The target is a thioredoxin from Methanosarcinaceae: MSKMDDLEAIRKKRLQELQRSLEARQYPAEPVVVTDTGFNQFISQYPLVVIDCWAQWCAPCRMLSPTIDQLASELQGKIVFGKLDTDHNPKTAQNMGISSIPTLLVFRQGHLVDRISGALPKQPLLQRLTPFIY

The starting binder is a nanobody (VHH), numbered sequentially along its chain: QVQLVESGGGLVQAGGSLRLSCAASGYTLSTYSVGWFRQAPGKEREGVAAMISRSGWALYADSVKGRFTISRDKGKNTVYLQMDSLKPEDTATYYCAAFLRSGGRVEVLQWGQGTQVTVSS

The two are predicted to dock like this:
Amino acid sequence: MSKMDDLEAIRKKRLQELQRSLEARQYPAEPVVVTDTGFNQFISQYPLVVIDCWAQWCAPCRMLSPTIDQLASELQGKIVFGKLDTDHNPKTAQNMGISSIPTLLVFRQGHLVDRISGALPKQPLLQRLTPFIY
Amino acid sequence: QVQLVESGGGLVQAGGSLRLSCAASGYTLSTYSVGWFRQAPGKEREGVAAMISRSGWALYADSVKGRFTISRDKGKNTVYLQMDSLKPEDTATYYCAAFLRSGGRVEVLQWGQGTQVTVSS
């Protein structure tokens, strides 16, 4: 393999990395507050969306929240996270059949592809979500 | 004046069932969100189930999913908690509460006096 071919491969790889970084910055780095009114638009706005369905009276929901914040930052450009307060947004909870909390809803191209019940630690949650990232 | 009265607690063996009642006077329960909370000795009070006001939609803490069912009888102005497949970990004083949603926070309008549930192994 010639030295010129090696240099071109390195340059192409670096350009692709820069493009991916620039594209990622166009996406939210923090969870978005989602409401009944904005739910359908939000899940269709991005290729891969995860909605954290919570309520203030739910202690495990409050413990999961920092994990969601961390993942939203770490996975910027790969997954857009939203938070839905089910006490204030009962129509979405009802339409999506959310009966237990916390529940994470995973949407790909606006279609529900996974539903995660309970508060998982960060690493198991990341392992569950990683197969959806491409 | 608003009052909430819990009843139906008791001693039951693991795997058994109990039905708790929360009767309201002084206002209509369907106007407010109503929840069941529990507190074991030495622990903080935790929410286990809620029924959202206008919609009547039921939400459960994951720890009781599939075992507890909240329901409402509008004619009796009463909310129930059916507890099945009870475990020793469910042992606690159970409270009903009516609450409002304010500024993204749950504000308890009224607590009941509590009813004891004890689940023996």
């Amino acid at each position: 393999m010639s030295k010129m071919d090696d240099l071109e491969a390195i340059r192409k790889k670096r350009l692709q990395e820069l493009q991916r970084s620039l594209e990622a910055r166009q996406y939210p780095a923090e969870p978005v507050v989602v409401t009944d009114t904005g739910f359908n638009q939000f899940i269709s706005q991005y290729p891969l969306v995860v909605i954290d369905c919570w309520a203030q009276w739910c202690a495990p929901c409050r413990m999961l929240s920092p994990t969601i914040d961390q993942l939203a930052s770490e996975l910027q450009g790969k997954i857009v996270f939203g938070k839905l307060d089910t006490d204030h947004n009962p129509k979405t909870a009802q339409n999506m059949g959310i009966s237990s909390i916390p529940t994470l809803l995973v949407f790909r191209q606006g279609h529900l592809v996974d539903r995660i019940s309970g508060a998982l630690p960060k690493q198991p949650l990341l392992q569950r979500l990683t197969p959806f990232i491409y | 004046q608003v009052q909430l009265v819990e009843s139906g607690g008791g001693l039951v063996q693991a795997g058994g069932s109990l039905r708790l009642s929360c009767a309201a006077s002084g206002y209509t329960l369907s106007t407010y969100s109503v929840g069941w909370f529990r507190q074991a000795p030495g622990k903080e009070r935790e929410g286990v189930a809620a029924m959202i006001s206008r919609s009547g939609w039921a939400l459960y803490a994951d720890s009781v999913k599939g075992r507890f069912t909240i329901s409402r009888d509008k004619g009796k102005n009463t909310v129930y908690l059916q507890m099945d497949s009870l475990k020793p970990e469910d042992t606690a004083t159970y409270y009903c509460a009516a609450f409002l949603r304010s500024g993204g926070r749950v504000e308890v309008l009224q607590w009941g006096q509590g009813t004891q549930v004890t689940v023996s192994s």

The site comprises target Gln56 and Trp57, the stretch from Thr86 to Ile101, and Ser117 and Gly118. The binder approaches it with CDR2, CDR3 and framework residues, including Tyr60 and Asp62, which pair backbone to backbone with target Ser99 and Ile101. All structures and binding outcomes here are computed rather than measured. Each variant is compared with the parent sequence, the best design up to that point.

## Variant 1: position 59

With leucine 59 to methionine, in CDR2, the modelled complex seems more tightly bound. Leucine touches target Trp57, Thr86 and Ile98; methionine keeps these and reaches Ser99, Ser100 and Ile101. Its longer, flexible chain may fit this partly hydrophobic surface better. Met59 is carried forward.

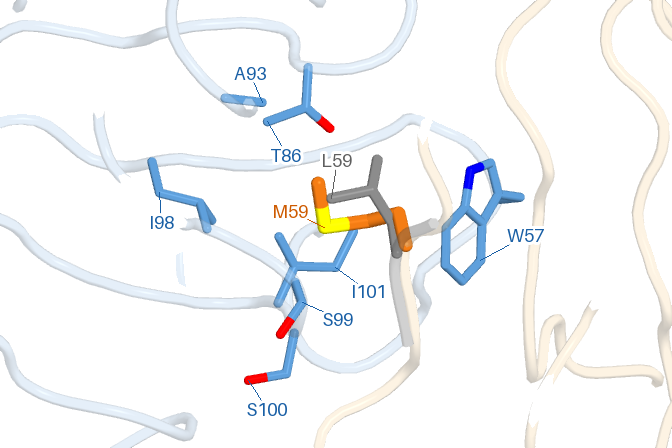
Leucine 59 (old, gray) to methionine (new, orange), with target Trp57, Thr86 and Ile98 to Ile101 in blue. In every panel, a dashed line is a polar contact in that particular model; only those that persist from model to model count as bonds in the text.

## Variant 2: position 103

The glycine 103 to arginine variant is predicted to engage the target about as strongly as the parent. Neither residue makes steady contact from this CDR3 position, so glycine stays.

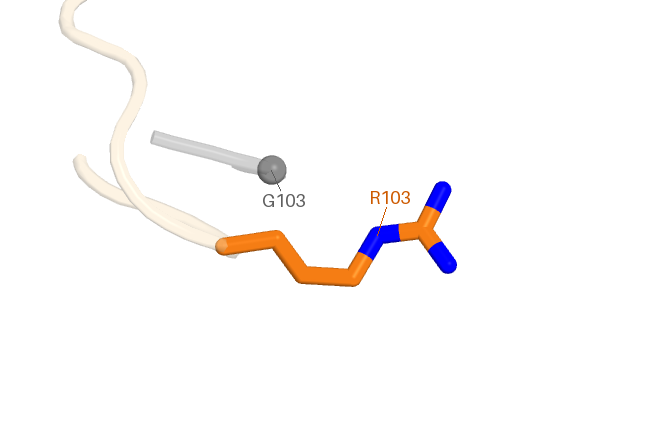
Glycine 103 to arginine, with no target residue close enough to draw.

## Variant 3: position 57

Tryptophan 57 to tyrosine, in CDR2, brings no predicted gain or loss. Tryptophan rests against target Ala93, Gln94, Gly97 and Ile98 and hydrogen-bonds to the Ile98 backbone. Tyrosine gives up Gly97 but adds a bond to the Ala93 backbone, apparently an even trade. Tryptophan stays.

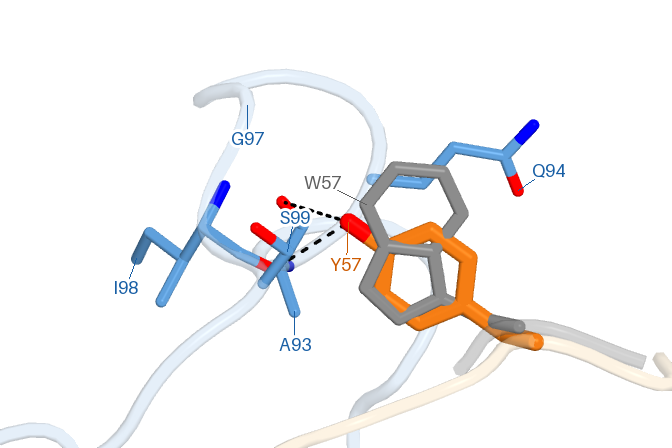
Tryptophan 57 to tyrosine, beside target Ala93, Gln94, Gly97 and Ile98.

## Variant 4: position 101

The computed outcome for arginine 101 to glycine, in CDR3, is a wash. Arginine touches target Asp87 and His88 and bonds to the Asp87 backbone. In the variant, the backbones of binder Gly101 and Ser102 bond to His88 instead, which may compensate. Arginine stays.

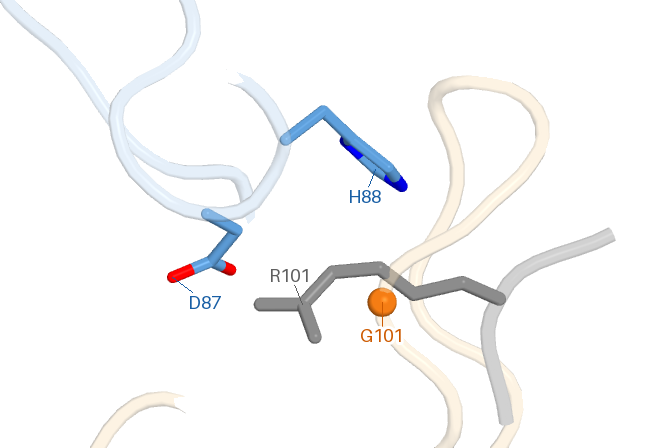
Arginine 101 to glycine, beside target Asp87 and His88.

## Variant 5: position 57

Placed in the parent, tryptophan 57 to serine greatly loosens predicted binding. Serine only grazes target Gln94, losing the ring's packing and the bond to Ile98. Since tyrosine is tolerated, this patch probably needs a broad side chain. The substitution is dropped.

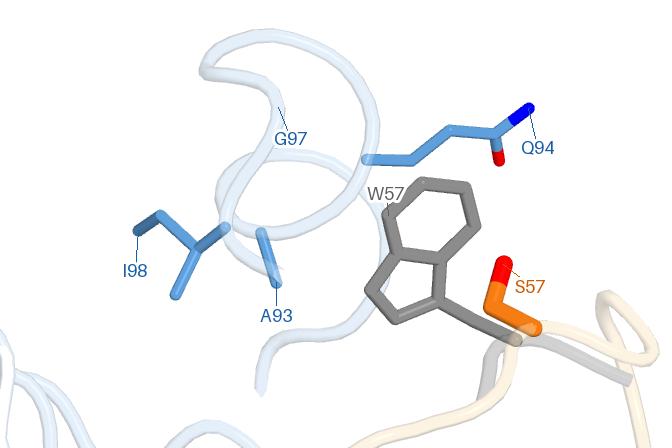
Tryptophan 57 to serine, beside target Ala93, Gln94, Gly97 and Ile98.

## Variant 6: position 106

The binder bearing valine 106 to threonine, in CDR3, is expected to stick better than the parent. Valine leans against target Gln56, whereas threonine hydrogen-bonds to it through its own backbone. The similarly shaped but polar side chain may help indirectly, by settling the loop against a polar surface. Thr106 is carried forward.

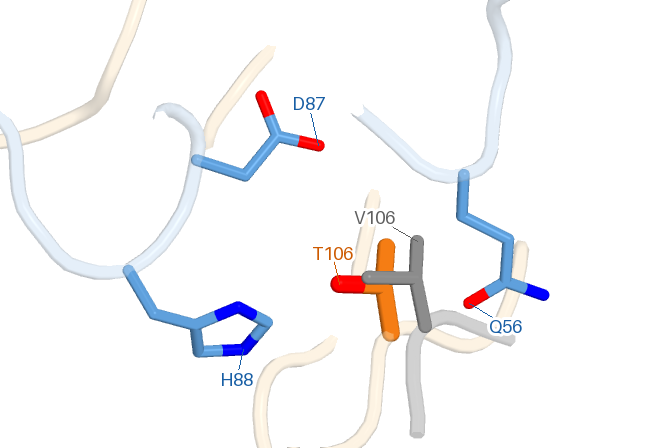
Valine 106 to threonine, beside target Gln56, Asp87 and His88.

## Variant 7: positions 55, 57 and 58

With serine 55 to threonine, tryptophan 57 to arginine and alanine 58 to threonine, the modelled complex seems far more loosely bound. The variant cannot be placed reliably, so its contacts are unknown. Ser55 and Ala58 only skim the target in the parent, making the lost ring a likely but unisolated cause. All are dropped.

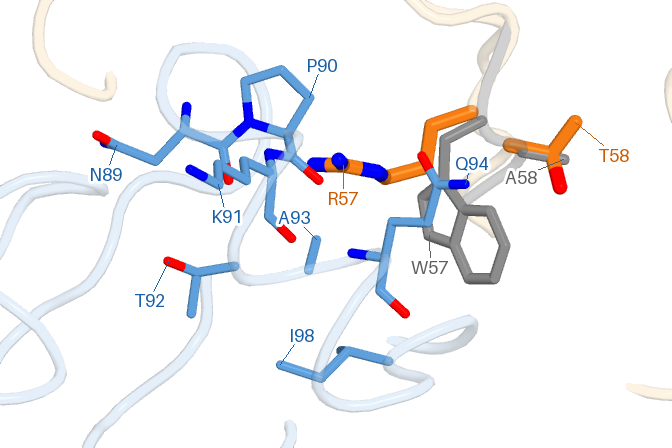
Tryptophan 57 to arginine and alanine 58 to threonine, laid onto the parent's pose near target Asn89 to Gln94 and Ile98.

## Variant 8: position 103

Glycine 103 to arginine, now alongside Thr106, is predicted to engage the target about as strongly as the parent. Again neither residue finds a lasting partner, and glycine stays.

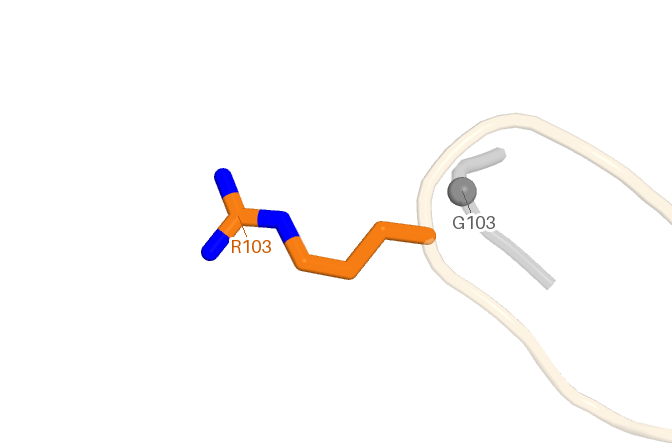
Glycine 103 to arginine, with no target residue within drawing range.

## Variant 9: position 57

Tryptophan 57 to tyrosine, in the Thr106 parent, gives no predicted gain or loss. Tyrosine again loses target Gly97 while bonding to the Ala93 and Ile98 backbones. Either ring seems to serve, and tryptophan stays.

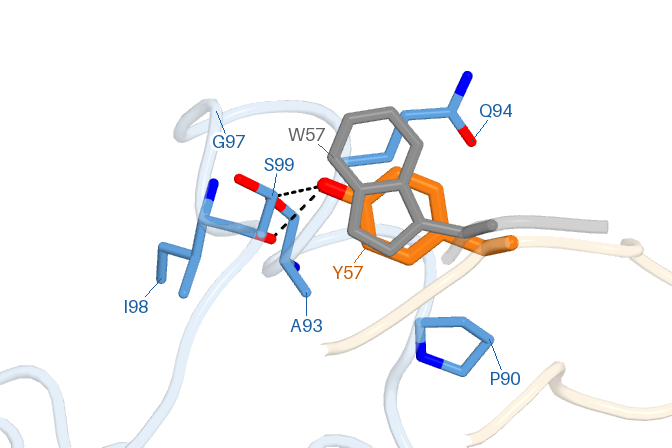
Tryptophan 57 to tyrosine, near target Pro90, Ala93, Gln94 and Ile98.

## Variant 10: positions 52, 58 and 104

The computed outcome for isoleucine 52 to phenylalanine, alanine 58 to tyrosine and glycine 104 to arginine is a large loss. Position 52, in CDR2, trades target Pro90 for Asp87, a poor partner for a nonpolar ring. The other new residues remain marginal, and binder Thr106 loses its bond to target Gln56. Blame cannot be assigned individually, and all are dropped.

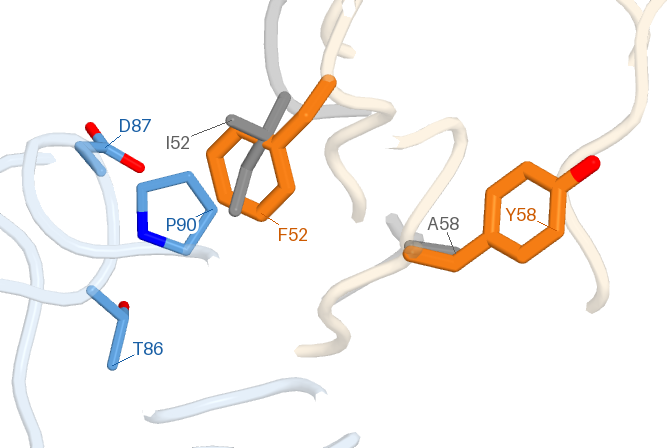
Isoleucine 52 to phenylalanine and alanine 58 to tyrosine, near target Thr86, Asp87 and Pro90.

## Variant 11: positions 50, 101 and 105

Together, alanine 50 to glutamine, arginine 101 to aspartate and arginine 105 to leucine loosen predicted binding. In CDR2, Gln50 gains a hydrogen bond to target Trp57 and Ser55 one to Gln94, but CDR3 lets go. Asp101 loses contact with target His88, Leu105 loses the backbone bond to it, and Thr106 loses its bond to Gln56. Removing positive charge near target Asp87 may contribute. All are dropped.

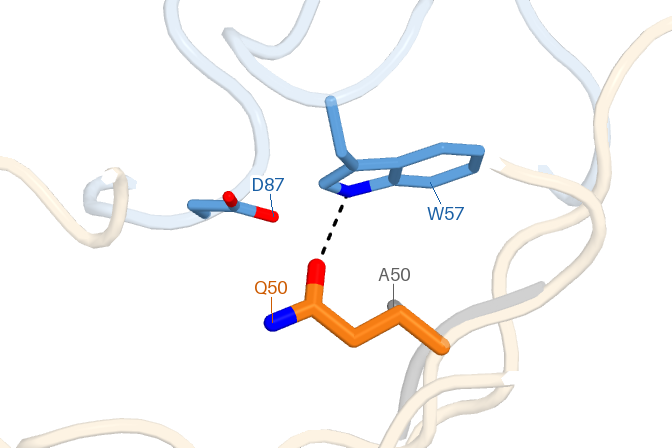
Alanine 50 to glutamine, beside target Trp57 and Asp87.

## Variant 12: position 106

The binder bearing threonine 106 to serine is expected to stick about as well as the parent. The backbone bond to target Gln56 persists, suggesting that a small polar residue suffices without the methyl group. Threonine stays.

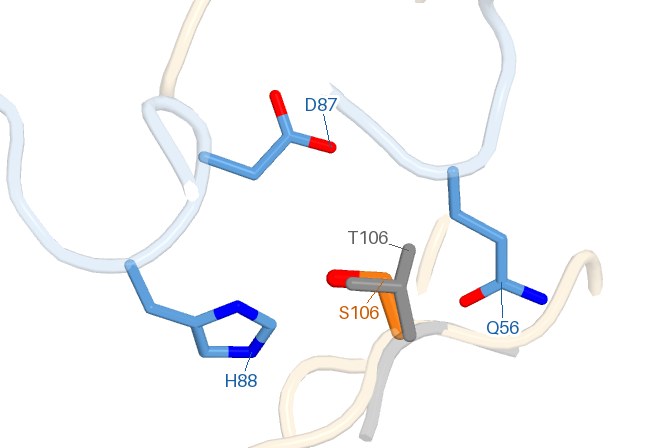
Threonine 106 to serine, beside target Gln56, Asp87 and His88.

## Variant 13: positions 50, 55 and 59

With alanine 50 to phenylalanine, serine 55 to glycine and methionine 59 to leucine, the modelled complex seems far more loosely bound. Phe50 still touches target Trp57, while Gly55 makes no steady contact. Leu59 here matches methionine's contacts, so reach alone cannot explain methionine's earlier advantage. Binder Thr106 loses its bond to target Gln56, though binder Glu44 gains a salt bridge to target Arg62. Crowding at position 50 is plausible but not isolated. All are dropped.

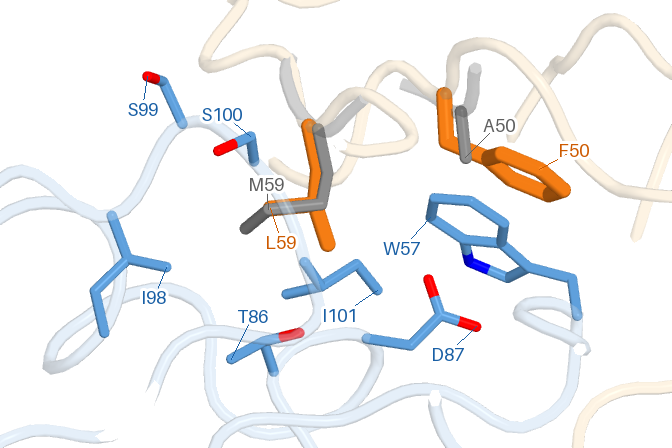
Methionine 59 to leucine and alanine 50 to phenylalanine, near target Trp57, Thr86, Asp87 and Ile98.

## Variant 14: position 55

The serine 55 to leucine variant is predicted to engage the target less strongly than the parent. Serine brushes target Pro90 and Gln94; leucine settles against Pro90 and Lys91, and binder Thr106 gains a bond to target Asp87. These added contacts do not explain the loss. Serine stays.

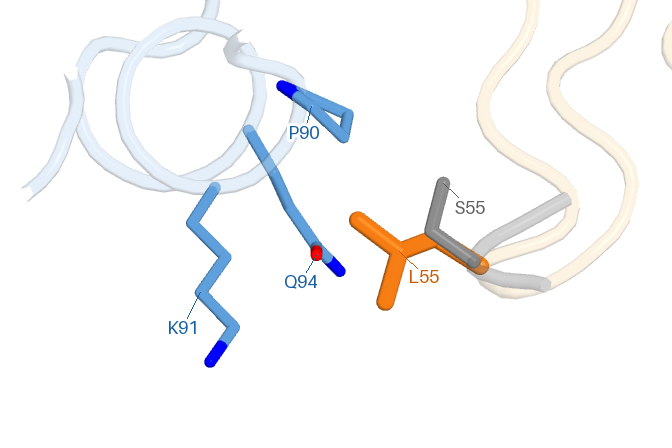
Serine 55 to leucine, beside target Pro90, Lys91 and Gln94.

## Variant 15: position 50

Alanine 50 to tyrosine is predicted to bind far worse and is dropped. Tyrosine keeps alanine's contact with target Trp57, and both it and binder Thr106 bond to target Asp87. However, binder Met59 loses target Ser99 and Ser100, and Thr106 loses its bond to Gln56. The ring probably wedges the surfaces apart, consistent with the other variants that enlarge position 50.

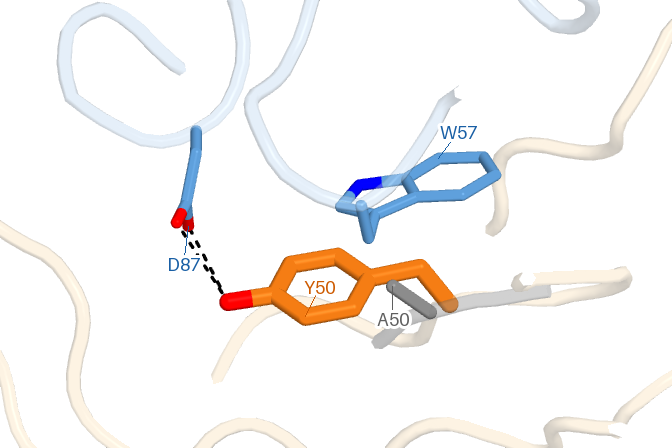
Alanine 50 to tyrosine, beside target Trp57 and Asp87.

## Variant 16: position 59

The computed outcome for methionine 59 to tyrosine is a large loss. No trustworthy binding arrangement emerges. A rigid ring may not fit the space that methionine occupies between target Trp57 and Ile98. Methionine stays.

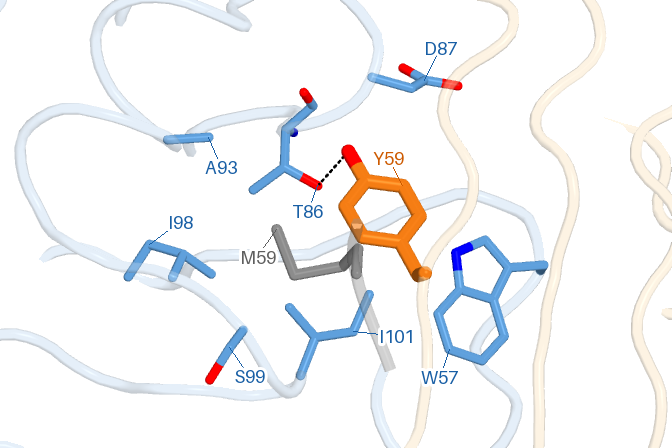
Methionine 59 to tyrosine, near target Trp57, Thr86, Ile98 and Ile101.

## Variant 17: position 59

Placed in the parent, methionine 59 to serine greatly loosens predicted binding. Again the binder's placement is uncertain. Serine is probably too short and polar to fill a space that accepts leucine or methionine, so methionine stays.

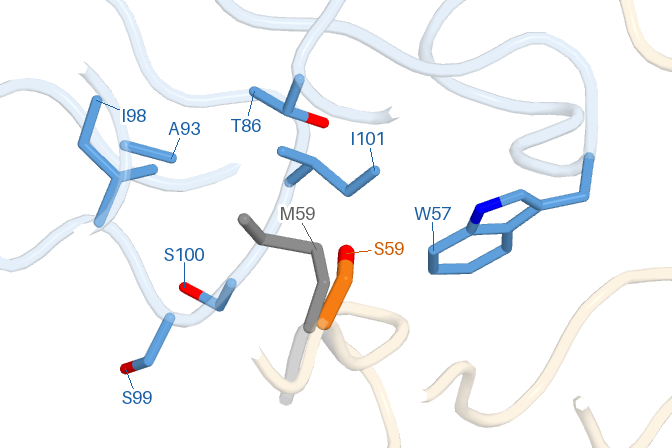
Methionine 59 to serine, laid onto the parent's pose near target Trp57, Thr86 and Ile98 to Ile101.

## Variant 18: positions 52, 57 and 104

The binder bearing isoleucine 52 to arginine, tryptophan 57 to tyrosine and glycine 104 to proline is expected to stick better than the parent. Arg52 keeps the contact with target Pro90 and adds a hydrogen bond to the Asp87 backbone. Tyr57 retains target Gln94 and the Ile98 bond but loses Ala93 and Gly97.

Pro104, like glycine, only grazes target His88 but may stiffen CDR3, where Gly103 gains a backbone bond to His88 as Arg101 leaves it. Tyrosine alone is neutral, which points toward the other substitutions or the combination. All are carried forward.

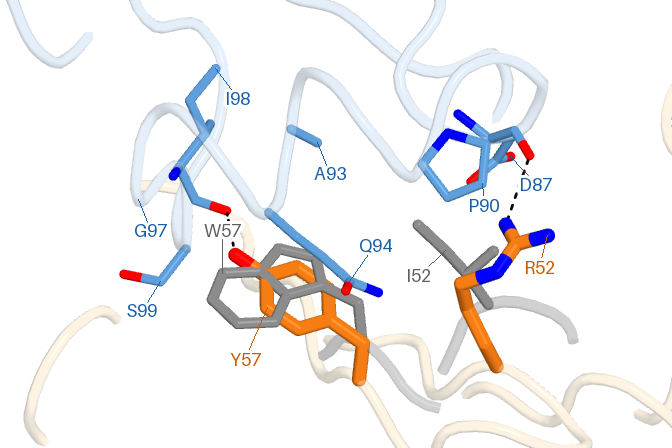
Tryptophan 57 to tyrosine and isoleucine 52 to arginine, near target Asp87, Pro90, Gln94 and Ile98.

## The final design

The best design overall carries Arg52, Tyr57, Met59, Pro104 and Thr106: QVQLVESGGGLVQAGGSLRLSCAASGYTLSTYSVGWFRQAPGKEREGVAAMRSRSGYAMYADSVKGRFTISRDKGKNTVYLQMDSLKPEDTATYYCAAFLRSGPRTEVLQWGQGTQVTVSS

It is predicted to bind far better than the starting nanobody, with a confidently modelled interface.

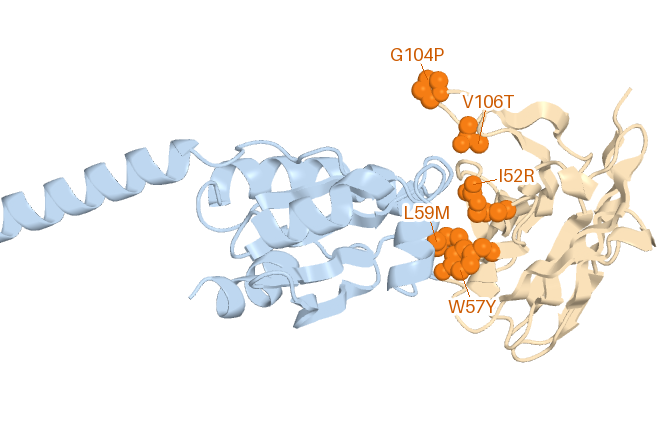
The whole final complex, target pale blue and binder pale orange, with side chains that differ from the start as orange spheres.

## What this target wants

The predictions favor a flexible hydrophobic side chain at binder position 59, preferably methionine, lying between target Trp57 and Ile98. At position 57 they favor tryptophan or tyrosine, a ring able to cover target Gln94 and bond to the Ile98 backbone. Position 50 does best small, beside target Trp57. Binder Tyr60 and Asp62 supply backbone pairing with target Ser99 and Ile101.

The polar edge of the site suits threonine or serine at binder position 106, with its backbone bonded to target Gln56. Arg52 and Pro104 are favored only as tested, together with Tyr57. Binder Arg101 forms a salt bridge with target Asp87 in the final model, although glycine is tolerated there earlier.

The predictions argue against bulk at binder position 50, leucine at 55, serine at 57, and tyrosine or serine at 59. New contacts offer little when they come at the cost of those already holding the interface together.